# Tuning a nanobody against a radical SAM protein

The surface this nanobody covered was a patchwork of loops and helices, with aromatic and aliphatic side chains lying among positively charged ones. It belongs to a radical SAM core domain-containing protein from Thermoprotei. Every structure and binding effect described here was computed, not measured.

Target sequence, possibly one domain of the protein: MVSRDEYLLVGGWKEVSLVDVLGYSSFTLWLSRCNLRCPWCSNYSLATGRIGKKVKISEIVELVKEAEAFVDYFHVTGGEPTLQVKPLRRLLLRVKSETSLLLSVDTNATIPKAVEELVPILDHIAIDIKAPLSDPRKYAKATGMSERFMKYVLPRIKESVVIASAVPFLELRTTLVPGLISCVDVAKVVEELESLLPPVRGRLVYVVQQFIPYEGVEGPYSEAKATPAEYVKRCAEEVATCSSRFEIYYRTLEEGVQRVRPLKLDACHK

Starting nanobody: QVQLQESGGGLVQPGGSLRLSCAASGTIFDLNFMGWYRQAPGKERELVASIIGEDDTIYAESVEGRFTISRDNVKNTLYLQMNSLKPEDTAMYYCRDESRQSWGQGTQVTVSS

Computed backbone of the complex, before any changes:
Amino acid sequence: MVSRDEYLLVGGWKEVSLVDVLGYSSFTLWLSRCNLRCPWCSNYSLATGRIGKKVKISEIVELVKEAEAFVDYFHVTGGEPTLQVKPLRRLLLRVKSETSLLLSVDTNATIPKAVEELVPILDHIAIDIKAPLSDPRKYAKATGMSERFMKYVLPRIKESVVIASAVPFLELRTTLVPGLISCVDVAKVVEELESLLPPVRGRLVYVVQQFIPYEGVEGPYSEAKATPAEYVKRCAEEVATCSSRFEIYYRTLEEGVQRVRPLKLDACHK
Amino acid sequence: QVQLQESGGGLVQPGGSLRLSCAASGTIFDLNFMGWYRQAPGKERELVASIIGEDDTIYAESVEGRFTISRDNVKNTLYLQMNSLKPEDTAMYYCRDESRQSWGQGTQVTVSS
Repeated sequence: MVSRDEYLLVGGWKEVSLVDVLGYSSFTLWLSRCNLRCPWCSNYSLATGRIGKKVKISEIVELVKEAEAFVDYFHVTGGEPTLQVKPLRRLLLRVKSETSLLLSVDTNATIPKAVEELVPILDHIAIDIKAPLSDPRKYAKATGMSERFMKYVLPRIKESVVIASAVPFLELRTTLVPGLISCVDVAKVVEELESLLPPVRGRLVYVVQQFIPYEGVEGPYSEAKATPAEYVKRCAEEVATCSSRFEIYYRTLEEGVQRVRPLKLDACHK
Repeated sequence: QVQLQESGGGLVQPGGSLRLSCAASGTIFDLNFMGWYRQAPGKERELVASIIGEDDTIYAESVEGRFTISRDNVKNTLYLQMNSLKPEDTAMYYCRDESRQSWGQGTQVTVSS
């Protein structure tokens, strides 16, 4: 009963990651299960819950303490961490009280009540915006959900983004996915996010990400080619020309994480 | 039966109540993205209620205040409490696992005087 709240369903961890919190190192924890079924998901067996075991919060805290001297952040990702929000919040508070690490979570933002519970204790949040927020059909395709369902969920994702804007470091990301999510879509996402977000006091970052067919990708994208790195770079450059609010980055296997600055602000093309 | 099985439907008078149950298989334990849909004759299947997080629920406007979705994670069962039933609520009701895109067989609810 009380002891059952002492566990998380964990898929794995990595003691030092350089890729999960933009510009920083982290101890990264992957939680099992996701409420979406993105067809390009790099962790599909984790998302479905085929991989995962119960791990005590106290055990996780000890692992994090062993890495404390080597990293900046404790970062939680996985499938979807907000599905386990109550034990996750407990874990985050333990790490906050017992280490000097900054706290970070990845989320698909579908559960604004969970985001609201986490935001007061987080230093960083990364939100994956899968497609234009105005396009339930494309968002449904990007997430493996029905269009009917996404019409209900999209207002909640927008709510989560607004709540999350209160964190010191907000990172928003979209993956360019061959045949599904193009640079036209990314440009629309950035436009919509700039209109949606209230004034942000902290750091505000947008990342254009390359799709990479990692080992964990299953289904139709397991045989797909990676998004061409030059296309990712050019997309980020175009978006940076049109954005007034975001630090714009792109991430590719070939170049890692790179910041993009606009050359001419009046060259924006719709 | 590996999937989803609904029960609790039936015939009821207007103003009455019913409680639907959906037993989920032991291979699917997470009920956080679970919901109830309904389909009246000649109409498209529509969302009635969904659980999208531990304390986060969605209701169609036509049922809000009258229907309550809930779950029992020990029994791996999703519920729909339907109060103040109207003839317009007459439909086949389906349980759905949104994440796995699976449907139950359905249970008929008929509200008639």

Numbering runs sequentially along each chain rather than following an antibody scheme. Mutations always refer to the binder. Each trial was built on and compared with the reference, the best design up to that point.

## Trial 1: D30A+F33H

D30A+F33H weakened predicted affinity. In CDR1, D30 had rested against target R33, and F33 against target N35 and F149. The variant could not be placed reliably on the target. Losing an acid beside an arginine or making the ring more polar could each have hurt.

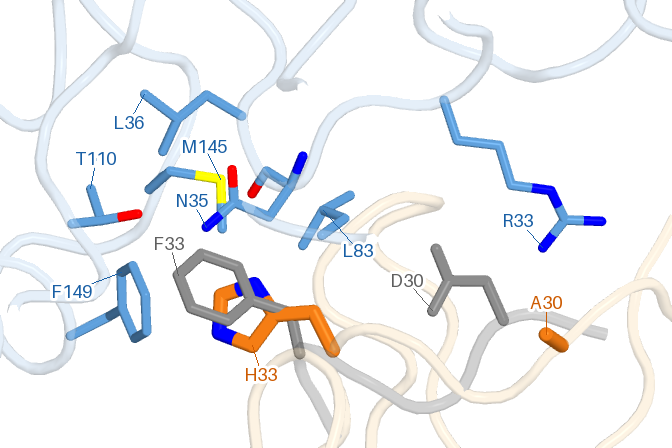
D30A+F33H near target R33, N35 and F149, with old side chains gray, new ones orange and target residues blue. The close-ups each come from a single predicted structure, whose polar contacts are dashed; the text goes by what most predictions agree on, which may be fewer bonds.

## Trial 2: N32F+F33A

With N32F+F33A, the predicted verdict was improved binding. N32 had touched target L83, whereas F32 also reached target R33 and N35. A33 only grazed target N35 and M145, and the binder's E98 gained a hydrogen bond to target S146. Shifting the ring along CDR1 may have suited the nonpolar leucine, though neither mutation was tested alone. Both were carried forward.

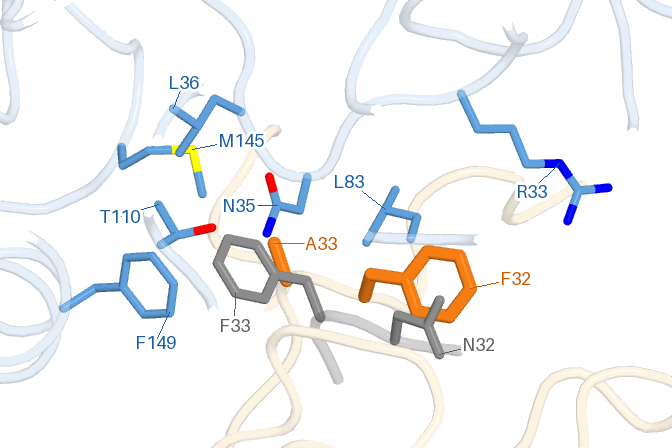
N32F+F33A among target R33, N35, L83, M145 and F149.

## Trial 3: S50N+E54Q

S50N+E54Q sharply reduced predicted binding. In CDR2, S50 had only brushed target F149, and E54 target L83. The variant had no dependable binding position, and such faint contacts do little to explain why.

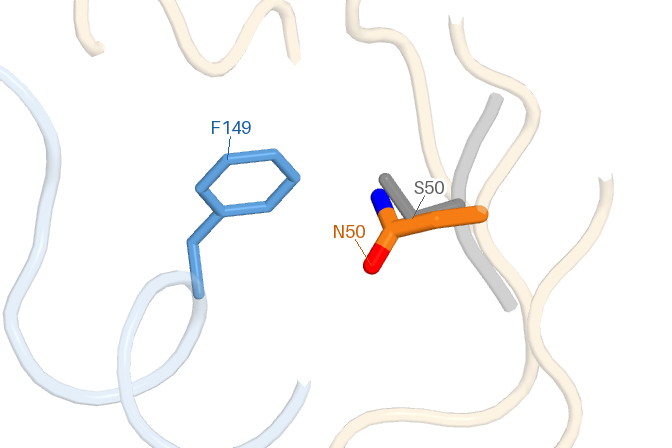
S50N beside target F149.

## Trial 4: S99R

Predicted binding by the S99R variant far surpassed that of the reference. In CDR3, S99 had leaned on target R37. R99 hydrogen-bonded to the backbone of target C34 and lay along target N35, L36, R37 and M145. The binder's F29 also gained a backbone hydrogen bond to target R33 and contacts with target G49 and R50.

Arginine offers a long stalk for packing and a tip rich in hydrogen-bond donors, which apparently outweighed the like charge of target R37. S99R joined the reference.

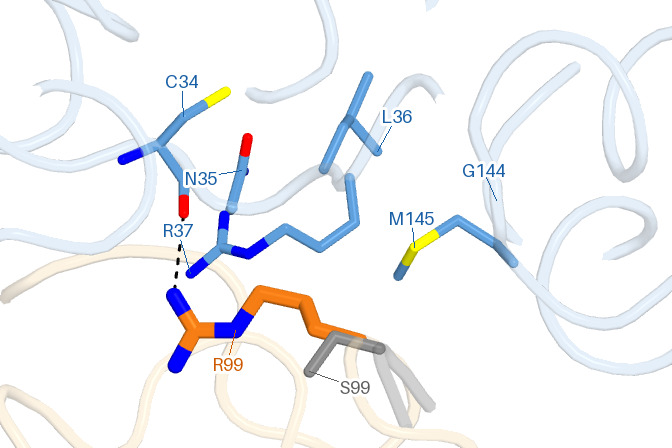
S99R beside target C34, N35, L36, R37 and M145.

## Trial 5: D55E+E98F

D55E+E98F left the modelled hold on the target much looser. D55 in CDR2 had formed a salt bridge with target K86. E98 in CDR3 had lain against target M145 and F149 while hydrogen-bonding to target S146. No trustworthy complex emerged. Phenylalanine cannot keep that hydrogen bond, and the longer acid may have fitted the lysine poorly.

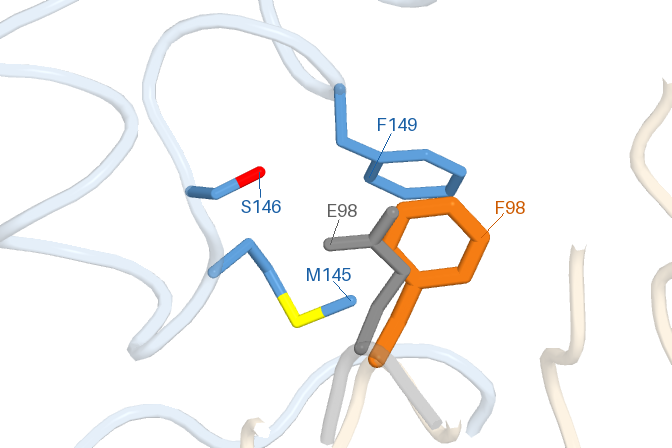
E98F near target M145, S146 and F149, with the variant laid onto the earlier design's pose.

## Trial 6: I58M

I58M, in CDR2, strongly disfavored predicted binding. I58 had sat against target Y152 and R156. Methionine kept both and added target F149 and V153, but the binder's F29 lost its contacts and its R100 came near the like-charged target R37. A branched, less flexible isoleucine may seat the whole binder better, even though methionine reached farther.

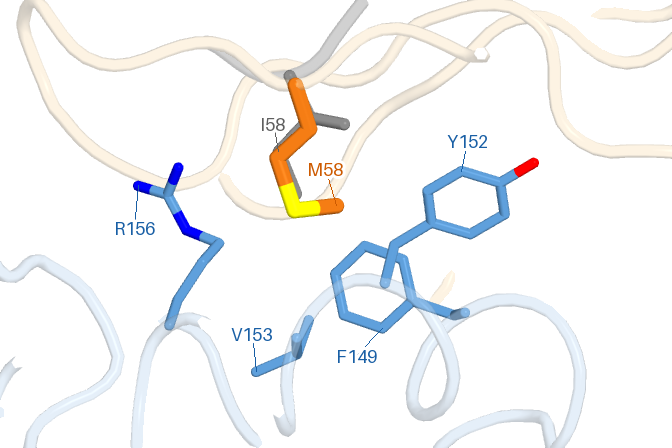
I58M against target F149, Y152, V153 and R156.

## Trial 7: G53P+E54P

Predicted affinity fell steeply with G53P+E54P. G53 had skimmed target L83 and I111, while E54 in this reference formed a salt bridge with target R4. The variant's placement was uncertain. Consecutive prolines restrict the backbone and may have distorted CDR2, besides removing the acid.

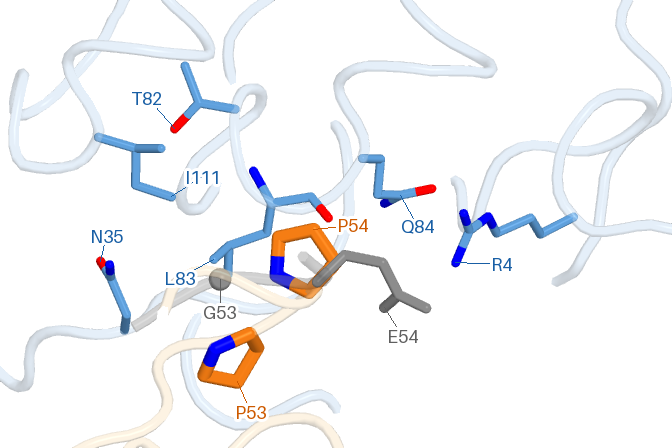
G53P+E54P near target R4, L83 and I111, with the variant laid onto the earlier design's pose.

## Trial 8: F29S+T57S

Introducing F29S+T57S brought a predicted improvement. In CDR1, S29 kept the backbone hydrogen bond to target R33 and traded the ring's contacts with target G49 and R50 for a hydrogen bond to the backbone of target T48. Position 57 in CDR2 hardly reached target R156 either way. The binder's L47 and I58 both gained contact with target F149.

The new hydrogen bond is a plausible explanation, but a contribution from T57S cannot be excluded. Both mutations were kept.

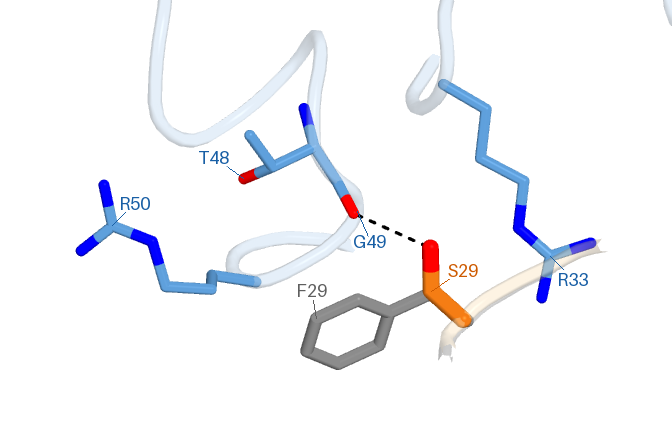
F29S beside target R33, T48, G49 and R50.

## Trial 9: D55T+D56Y

The D55T+D56Y variant cut predicted binding severely. These CDR2 aspartates had formed salt bridges, D55 with target K86 and D56 with target R156, and D56 had also touched target I111. The variant found no convincing position. Removing two negative charges that faced positive ones is a likely cause, although tyrosine's bulk could also matter.

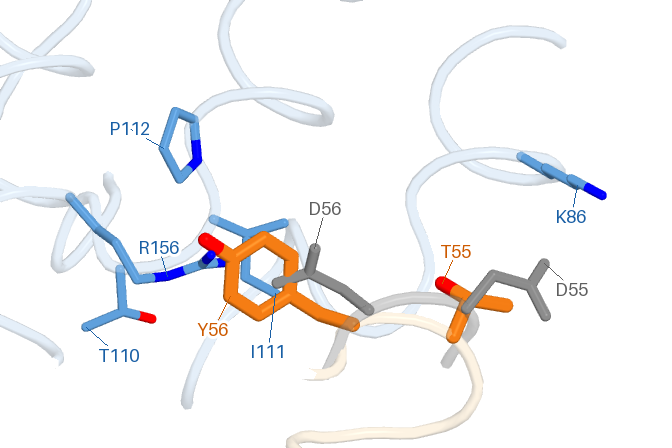
D55T+D56Y near target K86, I111 and R156, with the variant laid onto the earlier design's pose.

## Trial 10: S50V+I58W

Computed binding by S50V+I58W trailed far behind the reference. V50 touched target F149 as serine had. Tryptophan, however, retained only target R156, giving up isoleucine's contacts with target F149 and Y152. The binder's S29 lost both hydrogen bonds, and its L47 left target F149. The large ring may have shifted the binder, though valine's share is unknown.

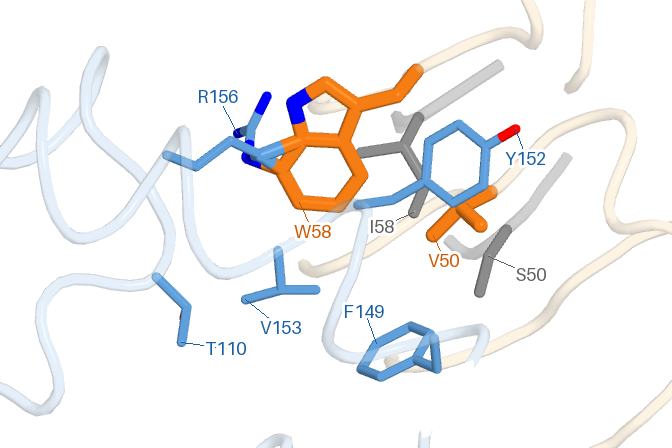
S50V+I58W near target F149, Y152 and R156.

## Trial 11: I52N+I58E

I52N+I58E made the predicted grip far weaker. In CDR2, I52 had nestled against target I111 and F149, with a backbone hydrogen bond to target N35. I58 had covered target F149, Y152 and R156. The resulting complex was too uncertain to interpret, but polar replacements would probably be costly to bury against this largely nonpolar patch.

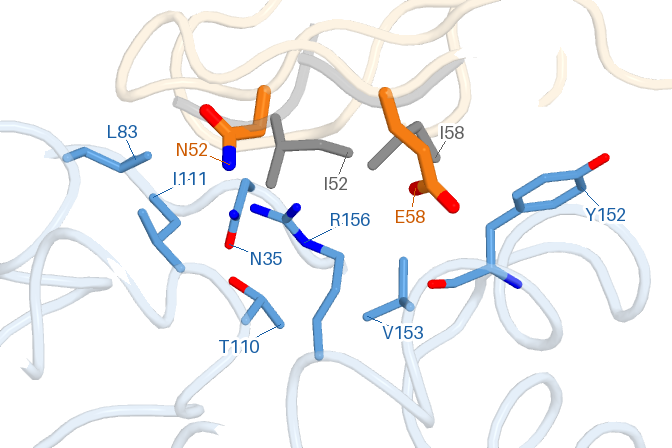
I52N+I58E near target N35, I111, Y152 and R156, with the variant laid onto the earlier design's pose.

## Trial 12: A33F+G53S

A33F+G53S weighed heavily against predicted binding. The restored phenylalanine pressed against target N35, M145 and F149, which alanine had scarcely reached. S53 made fuller contact with target I111 than glycine had, and the binder's D56 gained a salt bridge to target K113. However, the binder's D30 lost its salt bridge to target R33, and its F32 lost target N35. Added bulk at either site may have displaced CDR1.

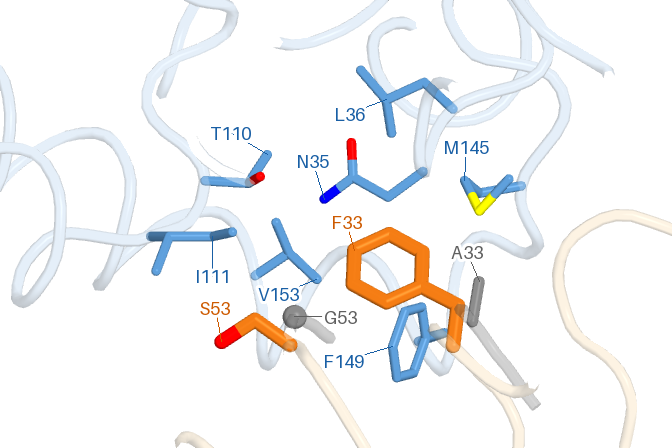
A33F+G53S near target N35, I111, M145 and F149.

## Trial 13: F32Y

F32Y left predicted affinity about where it was. Both rings lay against target N35 and L83, suggesting that this CDR1 site tolerated a hydroxyl without benefiting from it. The reference kept F32.

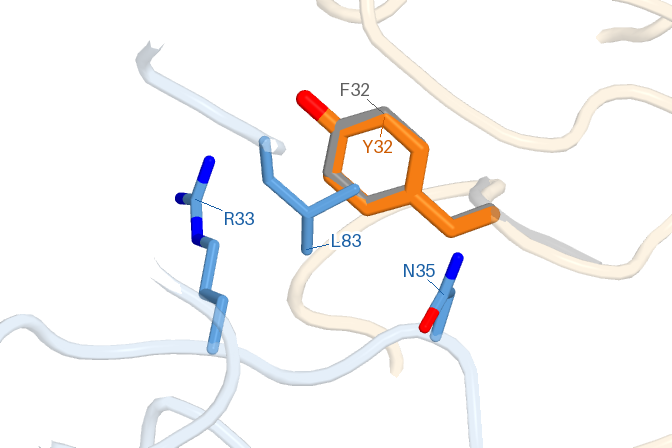
F32Y beside target R33, N35 and L83.

## Trial 14: Y59T

For Y59T, the computed verdict was essentially no change. Y59 in CDR2 had only just reached target Y152, and threonine made no lasting contact, consistent with a peripheral position. The binder's L47 and I58 lost contact with target F149 at no evident cost. Y59 was retained.

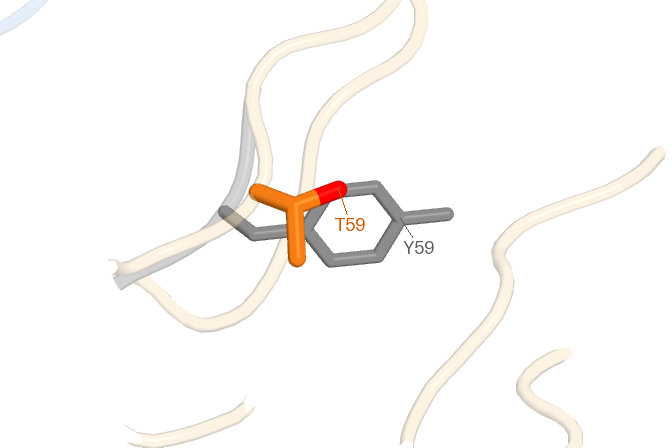
Y59T, with no target residue close enough to be drawn.

## Trial 15: S29D+D30Q

S29D+D30Q reduced predicted binding. In CDR1, D29 touched target R33 and gained a salt bridge with target R37, but lost the hydrogen bonds to target R33 and T48. Q30 stayed against target R33 without aspartate's salt bridge. The binder's R45 also lost its backbone hydrogen bond to target R148, and its L47 and I58 left target F149. The new charge pair apparently could not repay these losses.

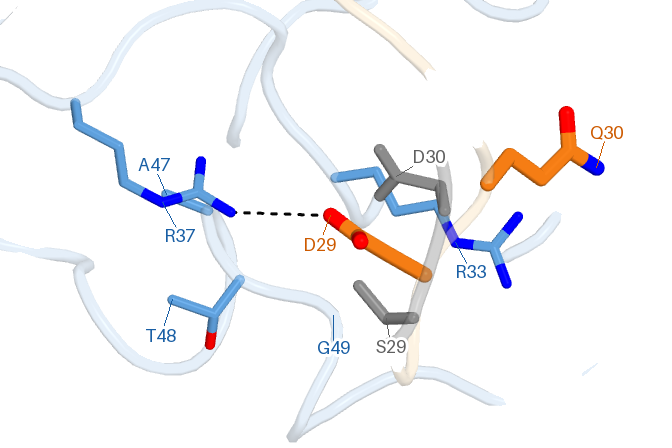
S29D+D30Q near target R33, R37 and T48.

## The resulting design

The best design came from trial 8 and carried F29S+N32F+F33A+T57S+S99R. It was predicted to bind far better than the starting nanobody, with a confidently modelled interface.

Final sequence: QVQLQESGGGLVQPGGSLRLSCAASGTISDLFAMGWYRQAPGKERELVASIIGEDDSIYAESVEGRFTISRDNVKNTLYLQMNSLKPEDTAMYYCRDERRQSWGQGTQVTVSS

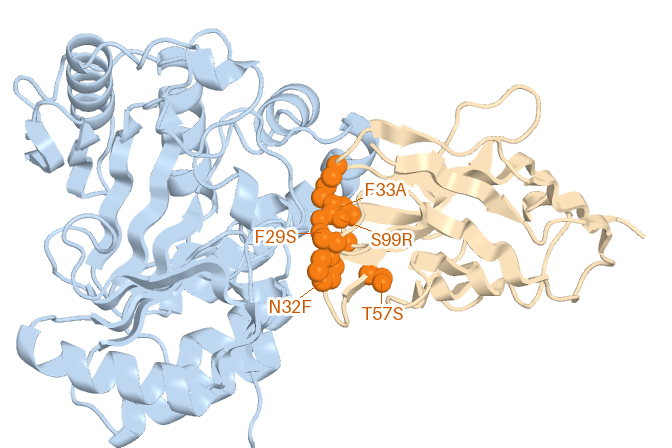
The final complex, with the target pale blue, the binder pale orange and side chains that differ from the start as orange spheres.

## What this target wants

Along the target loop from R33 to R37, the predictions favor a binder with arginine at 99, the clearest single gain, and phenylalanine or tyrosine at 32. Serine at 29, aspartate at 30 and alanine at 33 also belong to the preferred arrangement, although each was only tested in pairs.

Around target I111, F149 and Y152, they favor the binder's branched, nonpolar I52 and I58, supported by framework L47. The binder's acids have polar partners: D55 and D56 meet target K86 and R156, and E98 meets target S146. Binder position 59 appears more forgiving.

The predictions argue against methionine at binder position 58. With less certainty, because these mutations came in pairs, they discourage tryptophan there, polar replacements for the two isoleucines, removing the paired acids, prolines at 53 and 54, and extra bulk at 33, 50 or 53. Extra contacts at one position were not enough when contacts elsewhere gave way.